The target is a phage tail protein from Bacteroidota.

Target sequence: MKKENLPQDESALKNVTREVCYVKNNDGKYEKGLSSGWQVKADALSEAWEEIYRKAEEAAEEVTKNTKSPIYFFMIVNLMDIPTLSGYTGFWMITIKRHFKPGVFKKLSDRKLEKYASAFKISIEELKQFNGADFNQYIKN

Starting minibinder sequence: SSLEELMNDLPEAFKELYEFLKKIKESGELTIEDIKQIISALEEIVAILEDIKKEIERIEENQ

In silico complex, binder last:
């Protein structure tokens, strides 16, 4: 538990640090700080969740607009990057980047799609059918 | 643009292949699976080049 003197200005929006606040004593000076420290922590957790939701929403919209394939969306909601997905699927990173293109995606064989479905822990049918709608069901806690 | 994105993809593909070849050199062995991976990378590079060619043709037809 950190207590100390965290400045509340802009850094209150950054998670970390903060943590510390100052502990207070009866000086009164710190009383607010303690309270503030708890609020800052709660706010930082909420901001992190909102960021994850916003990234997922943006990725789902790109699928709906047909500017990215479902592979891109599922990579984002599983909190992966291209190097990590390359390790799970065995595909080269540049190949994965090309699989983000909808035209390439729709020509992928079921064998290739199964490697992604396995990495994302979904069925090939979920992967093929995802069109951006109802994306909230795929966001991890 | 689409052409600009494709032209950026090409050096990335070559860099990834280069790093793979460096790992083979460090291991001292070249396996059949390594050769299959190299062929796959070369096939992807050809696909990028074919897409670049199509995009150049499309731009030239619109001039």
């Amino acid at each position: 538990m950190k207590k100390e003197n965290l400045p509340q200005d802009e850094s209150a929006l950054k998670n970390v640090t903060r943590e510390v606040c100052y502990v207070k004593n009866n000086d009164g000076k710190y009383e607010k700080g303690l309270s503030s420290g708890w609020q800052v922590k709660a706010d930082a957790l909420s901001e992190a969740w909102e960021e994850i939701y916003r990234k997922a929403e943006e990725a789902a919209e790109e699928v709906t607009k047909n500017t990215k394939s479902p592979i891109y969306f599922f990579m984002i909601v599983n909190l992966m990057d291209i190097p990590t997905l390359s390790g799970y699927t065995g595909f080269w990173m540049i190949t994965i980047k090309r699989h983000f293109k909808p035209g390439v995606f729709k020509k992928l064989s079921d064998r290739k799609l199964e490697k992604y479905a396995s990495a994302f822990k979904i069925s090939i049918e979920e992967l093929k059918q995802f069109n951006g709608a109802d994306f909230n069901q795929y966001i991890k806690n | 643009s689409s052409l600009e994105e494709l032209m950026n993809d090409l050096p990335e593909a070559f860099k990834e292949l280069y790093e793979f070849l460096k790992k083979i050199k460090e291991s001292g062995e070249l396996t059949i699976e390594d050769i299959k991976q190299i062929i796959s990378a070369l096939e992807e590079i050809v696909a990028i080049l074919e897409d670049i060619k199509k995009e150049i043709e499309r731009i030239e037809e619109n001039q």

All structures and binding outcomes described here come from computation, not from experiment.

## Step 1

Two mutations enter the binder's first helix, Glu12 to Asp and Glu16 to Val, and the modelled interface deteriorates sharply. In the starting design, Glu12 forms a salt bridge with target Lys97, while Glu16 lies against target Trp92 and Met93 and hydrogen-bonds to the backbone of Met93 and Ile94. Aspartate has less reach and valine's side chain cannot hydrogen-bond, so either may explain why the variant has no reliable placement. The starting design remains the template, the best design so far, on which each step builds.

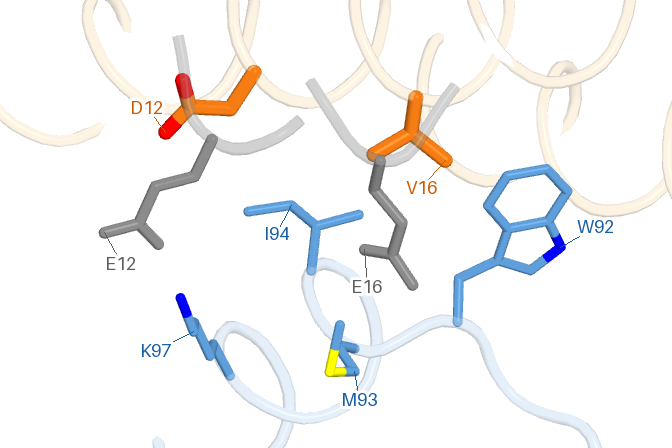
Glu12 to Asp and Glu16 to Val near target Trp92, Met93, Ile94 and Lys97, with old side chains gray, new ones orange and target residues blue. Only one of the repeated predictions is pictured each time, with dashes for its possible hydrogen bonds; only those that persist from model to model count as bonds in the text.

## Step 2

With Leu6 to Asp in the first helix, the binder is predicted to bind much more tightly. Leucine only grazes target Arg98 and Lys101, whereas aspartate forms salt bridges with both, as binder Asp9 now does too. Matching this basic patch apparently outweighs a lost hydrogen bond between binder Gln37 and target Trp92. The variant becomes the template.

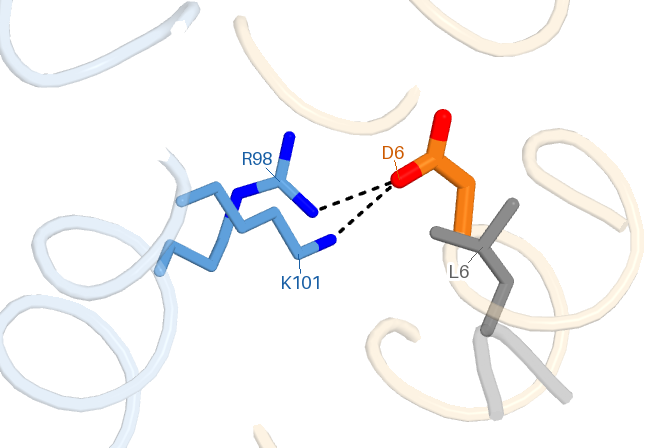
Leu6 to Asp beside target Arg98 and Lys101.

## Step 3

Glu16 to Arg is far inferior by the score. Glutamate's hydrogen bonds to the target backbone give way to an uncertain binding mode, plausibly because arginine is longer, positive and unable to accept such bonds.

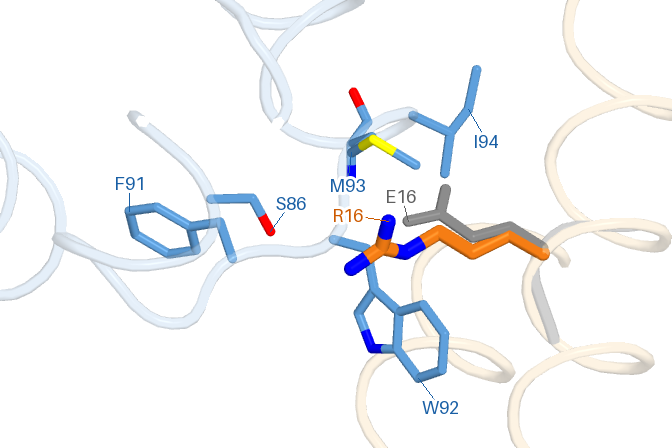
Glu16 to Arg, superimposed on the template's pose, near target Trp92, Met93 and Ile94.

## Step 4

Combining Asp9 to Trp with Glu44 to Tyr gives much weaker predicted binding. In the template, Asp9 pairs with target Lys97, Arg98 and Lys101, and Glu44, on the second helix, bonds to target Thr95 and Arg98. The variant cannot be placed confidently. Trading acids for bulky rings probably suits this basic surface poorly, though the two effects are not separated.

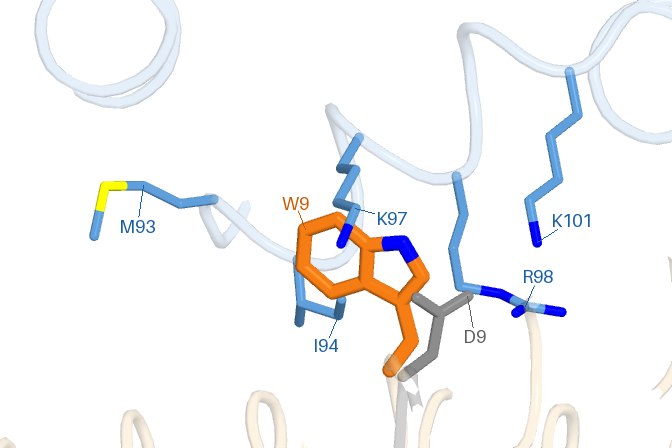
Asp9 to Trp, overlaid on the template's pose, near target Ile94, Lys97, Arg98 and Lys101.

## Step 5

The second helix receives Gln37 to His and Glu60 to Leu, and the modelled interface improves. His37 keeps the backbone hydrogen bond to target Trp92, adds another hydrogen bond and rests against the tryptophan, which also gains a bond from binder Ser40. Position 60 has no lasting target contact in either form, making histidine the likelier, though unproven, contributor. Both mutations join the template.

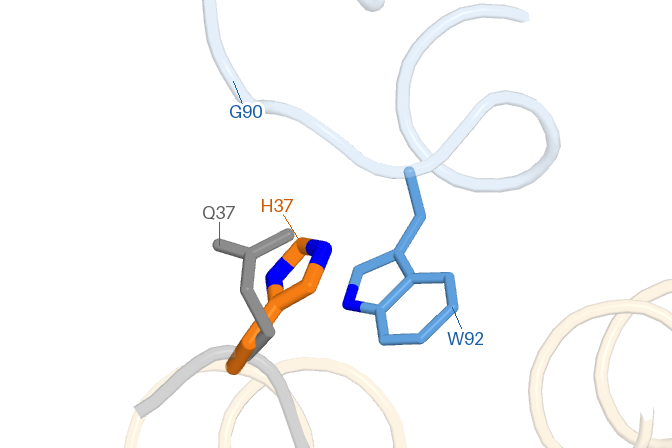
Gln37 to His beside target Gly90 and Trp92.

## Step 6

Glu44 to Asp makes the design markedly inferior by the score. Aspartate retains the contacts with target Thr95 but loses the packing and salt bridge with Arg98, and binder Ser40 loses its bond to target Trp92. Since the charge is unchanged, side-chain length appears to matter here.

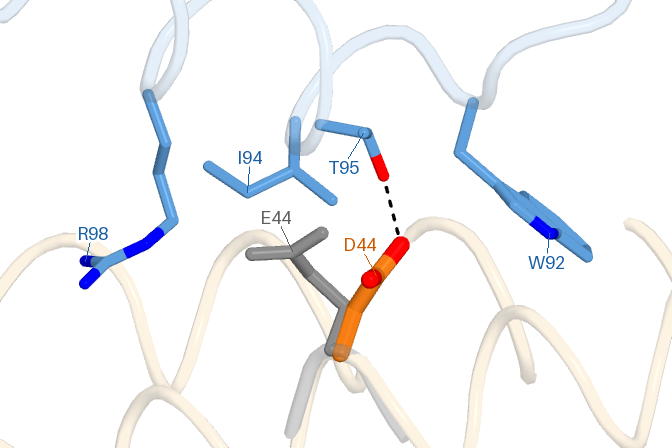
Glu44 to Asp near target Trp92, Thr95 and Arg98.

## Step 7

Glu16 to Arg, repeated on the current template, is again predicted to bind far more weakly. No dependable pose emerges, suggesting that the added contacts around target Trp92 cannot replace glutamate's hold on the neighbouring backbone.

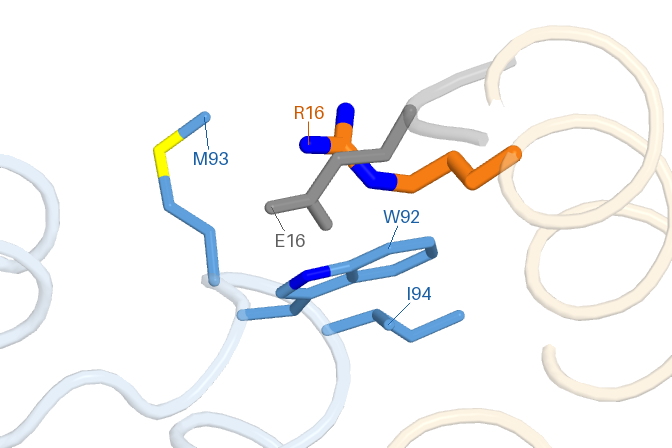
Glu16 to Arg near target Trp92, Met93 and Ile94.

## Step 8

Under Asp6 to Leu, Ile39 to Lys and Glu44 to Asp, the modelled interface deteriorates greatly. Binder positions 6 and 9 lose their salt bridges to target Arg98 and Lys101, and position 44 loses its bridge to Arg98. Neither residue at binder position 39 makes sustained target contact, so the depleted charge network is the likely cause.

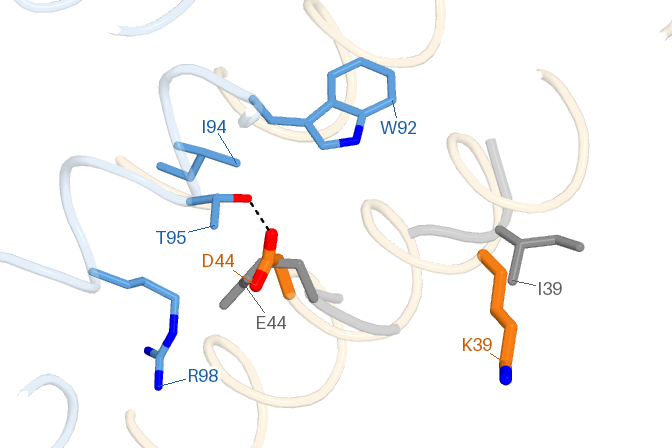
Glu44 to Asp and Ile39 to Lys, with target Trp92, Thr95 and Arg98.

## Step 9

A variant carrying Leu17 to Phe, Ile38 to Val and Ile48 to Lys is far inferior by the score. In the template, Leu17 rests on target Trp92, Ile38 just brushes it, and Ile48 lies against target Arg98. Phenylalanine might crowd the tryptophan and lysine might repel the arginine, but the variant's placement is too uncertain to tell.

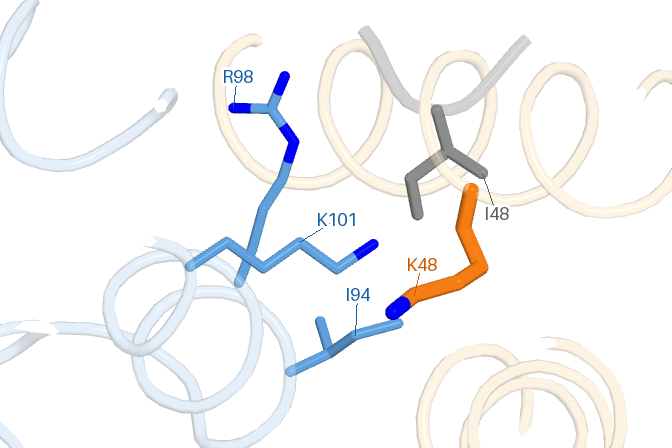
Ile48 to Lys near target Ile94, Arg98 and Lys101.

## Step 10

Ala13 to Tyr, His37 to Phe and Ile38 to Tyr together weaken predicted binding substantially. Tyr13 keeps alanine's contact with target Ile94 and adds hydrogen bonds to Thr95. Phe37 lies against target Gly90 and Trp92 but lacks histidine's side-chain hydrogen bond, and Tyr38 finds no stable partner. Although new polar contacts appear elsewhere, binder Asp6 loses target Lys101, and binder Asp9 loses target Ile94 and Lys97. The added bulk may shift the binder unfavorably.

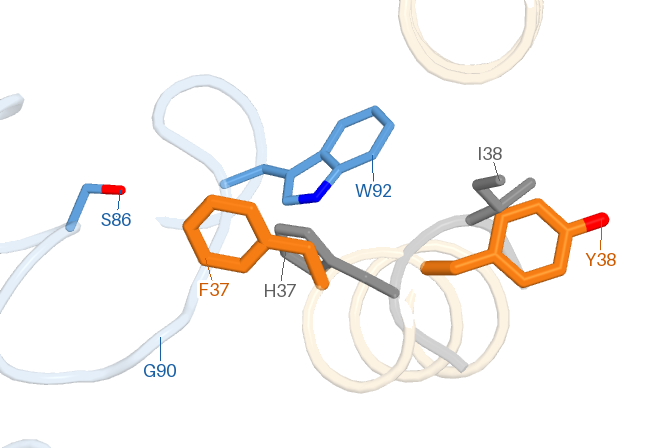
His37 to Phe and Ile38 to Tyr, with target Ser86, Gly90 and Trp92.

## Step 11

Asn8 to Gln, Ala41 to Gly and Ala47 to Ile yield a design that is superior by the score. Binder position 8 still has no persistent target contact, and position 47 still only skims target Arg98. Gly41 touches target Trp92 less than alanine does, and binder His37 loses its side-chain hydrogen bond to that residue. These contacts do not explain the gain. All three mutations pass into the template.

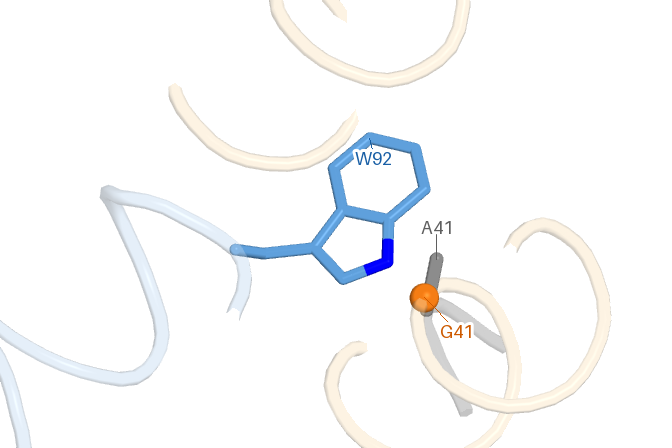
Ala41 to Gly beside target Trp92.

## Step 12

With Glu16 to Gln and Phe20 to Leu in the first helix, the modelled interface deteriorates severely. Gln16 keeps the hydrogen bond to the backbone of target Ile94 but loses Met93. Leu20 still meets target Trp92, while binder Ser40 no longer bonds to it. An amide may hold the backbone less well than a carboxylate, and the missing aromatic ring may also matter.

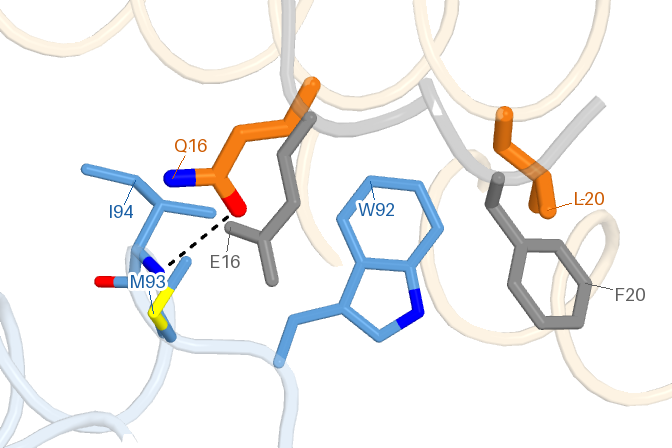
Glu16 to Gln and Phe20 to Leu near target Trp92, Met93 and Ile94.

## Step 13

After His37 to Gln, Glu44 to Lys and Ile47 to Glu, the binder is predicted to bind much more weakly. Lys44 puts a positive charge beside target Arg98 in place of a salt bridge, a probable penalty. In addition, Gln37 hydrogen-bonds to target Trp92 without histidine's packing, and Glu47 makes no lasting contact.

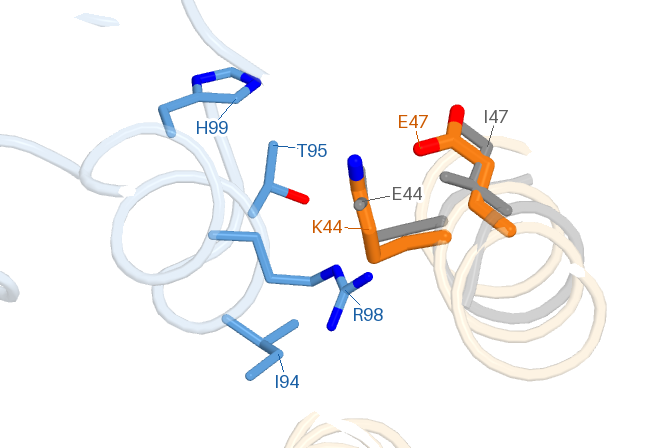
Glu44 to Lys and Ile47 to Glu, with target Thr95, Arg98 and His99.

## Step 14

The combination of Asp6 to Glu, Ala13 to Leu and Asp51 to Phe is far inferior by the score. Glu6 preserves both salt bridges, and Leu13 reaches target Trp92 as well as Ile94. However, Phe51 gives up a second-helix salt bridge to target Arg98, and binder Asp9 loses target Lys97. Lost charge pairing, crowding at position 13, or both could be responsible.

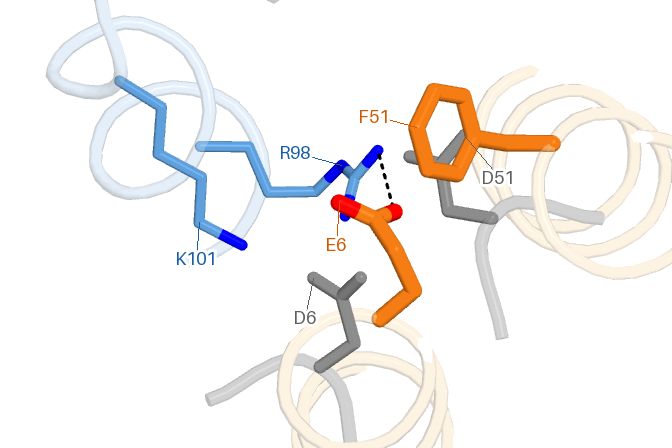
Asp6 to Glu and Asp51 to Phe, with target Arg98 and Lys101.

## Step 15

Pairing Asp6 to Leu with Glu44 to Asp causes the modelled interface to deteriorate. Both positions lose their salt bridges, and binder Phe20 and Ser40 lose contacts with target Trp92, although binder His37 regains a hydrogen bond to it. The decline is milder than for Glu44 to Asp alone, but the templates differ.

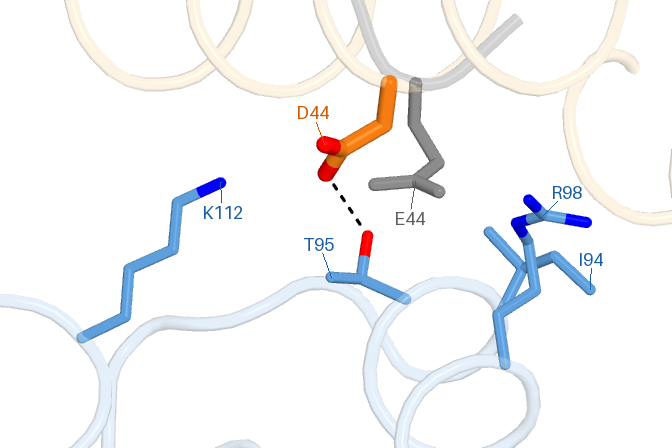
Glu44 to Asp near target Ile94, Thr95 and Arg98.

## Step 16

Two reversions, Asp6 to Leu and His37 to Gln, lead to weaker predicted binding. Leu6 cannot form the salt bridges to target Arg98 and Lys101. Gln37 exchanges packing on target Trp92 for added hydrogen bonds to it and to the Gly90 backbone, which seemingly do not compensate.

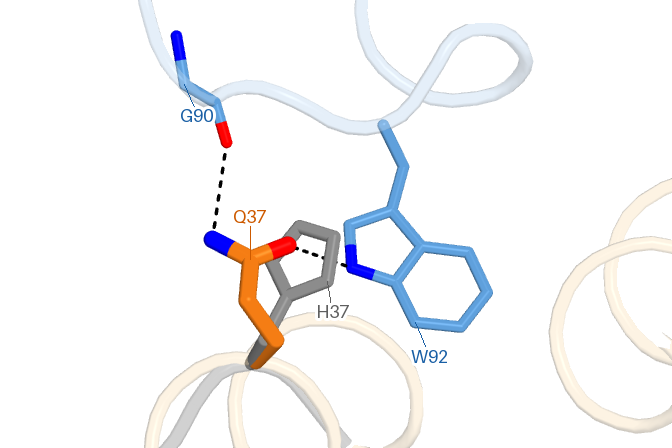
His37 to Gln beside target Gly90 and Trp92.

## Step 17

Ala13 to Glu with Ile47 to Val is greatly inferior by the score. Glu13 hydrogen-bonds to target Thr95 instead of resting on Ile94, while Val47 stays peripheral. As in step 10, new contacts form elsewhere, but binder Asp6 loses target Lys101 and binder Asp9 loses target Ile94 and Lys97. This recurrence suggests that a larger residue at position 13 displaces the first helix.

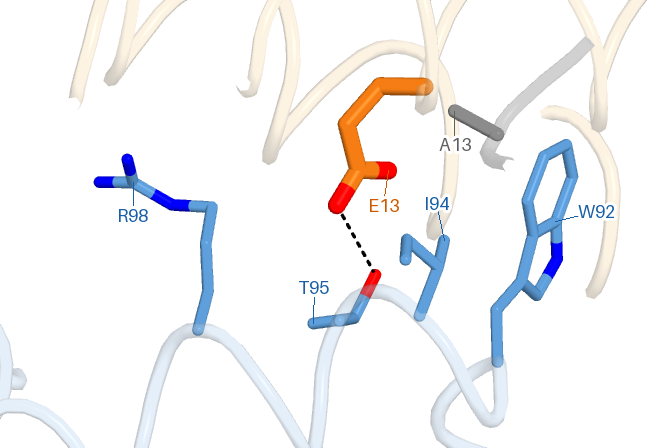
Ala13 to Glu near target Trp92, Ile94, Thr95 and Arg98.

## The resulting design

The best design overall is the template from step 11, far superior to the start by the score and with a confidently predicted interface. It carries Leu6 to Asp, Asn8 to Gln, Gln37 to His, Ala41 to Gly, Ala47 to Ile and Glu60 to Leu.

Final sequence: SSLEEDMQDLPEAFKELYEFLKKIKESGELTIEDIKHIISGLEEIVIILEDIKKEIERILENQ

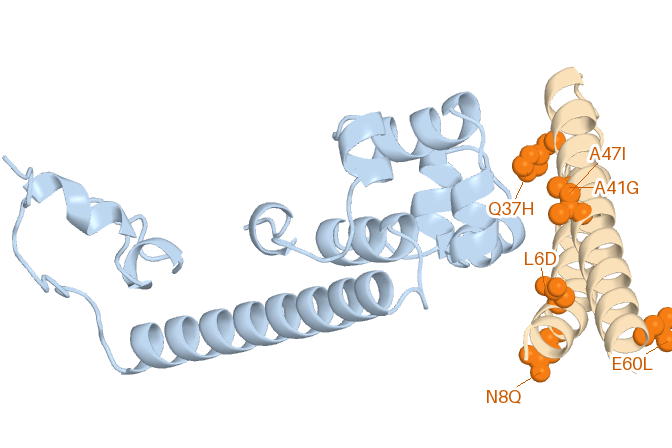
The final complex, with the target pale blue, the binder pale orange and side chains that differ from the start as orange spheres.

The predictions favor a binder that meets target Lys97, Arg98 and Lys101 with acids: Asp6, Asp9, Glu12, Glu44 and Asp51. Single mutations support aspartate over leucine at position 6 and glutamate over aspartate at 44. Glutamate is also favored at 16, where it hydrogen-bonds to the backbone of target Met93 and Ile94. Around target Trp92, binder Leu17, Phe20 and His37 supply packing, and His37 and Ser40 supply hydrogen bonds. The binder's nonpolar Ala13 and Ile48 lie against target Ile94 and Arg98, respectively.

The predictions disfavor arginine at position 16 and a shortened acid at 44. With less certainty, because the mutations come in groups, they also disfavor enlarging Ala13, replacing interface acids with aromatic residues, and placing lysine near target Arg98.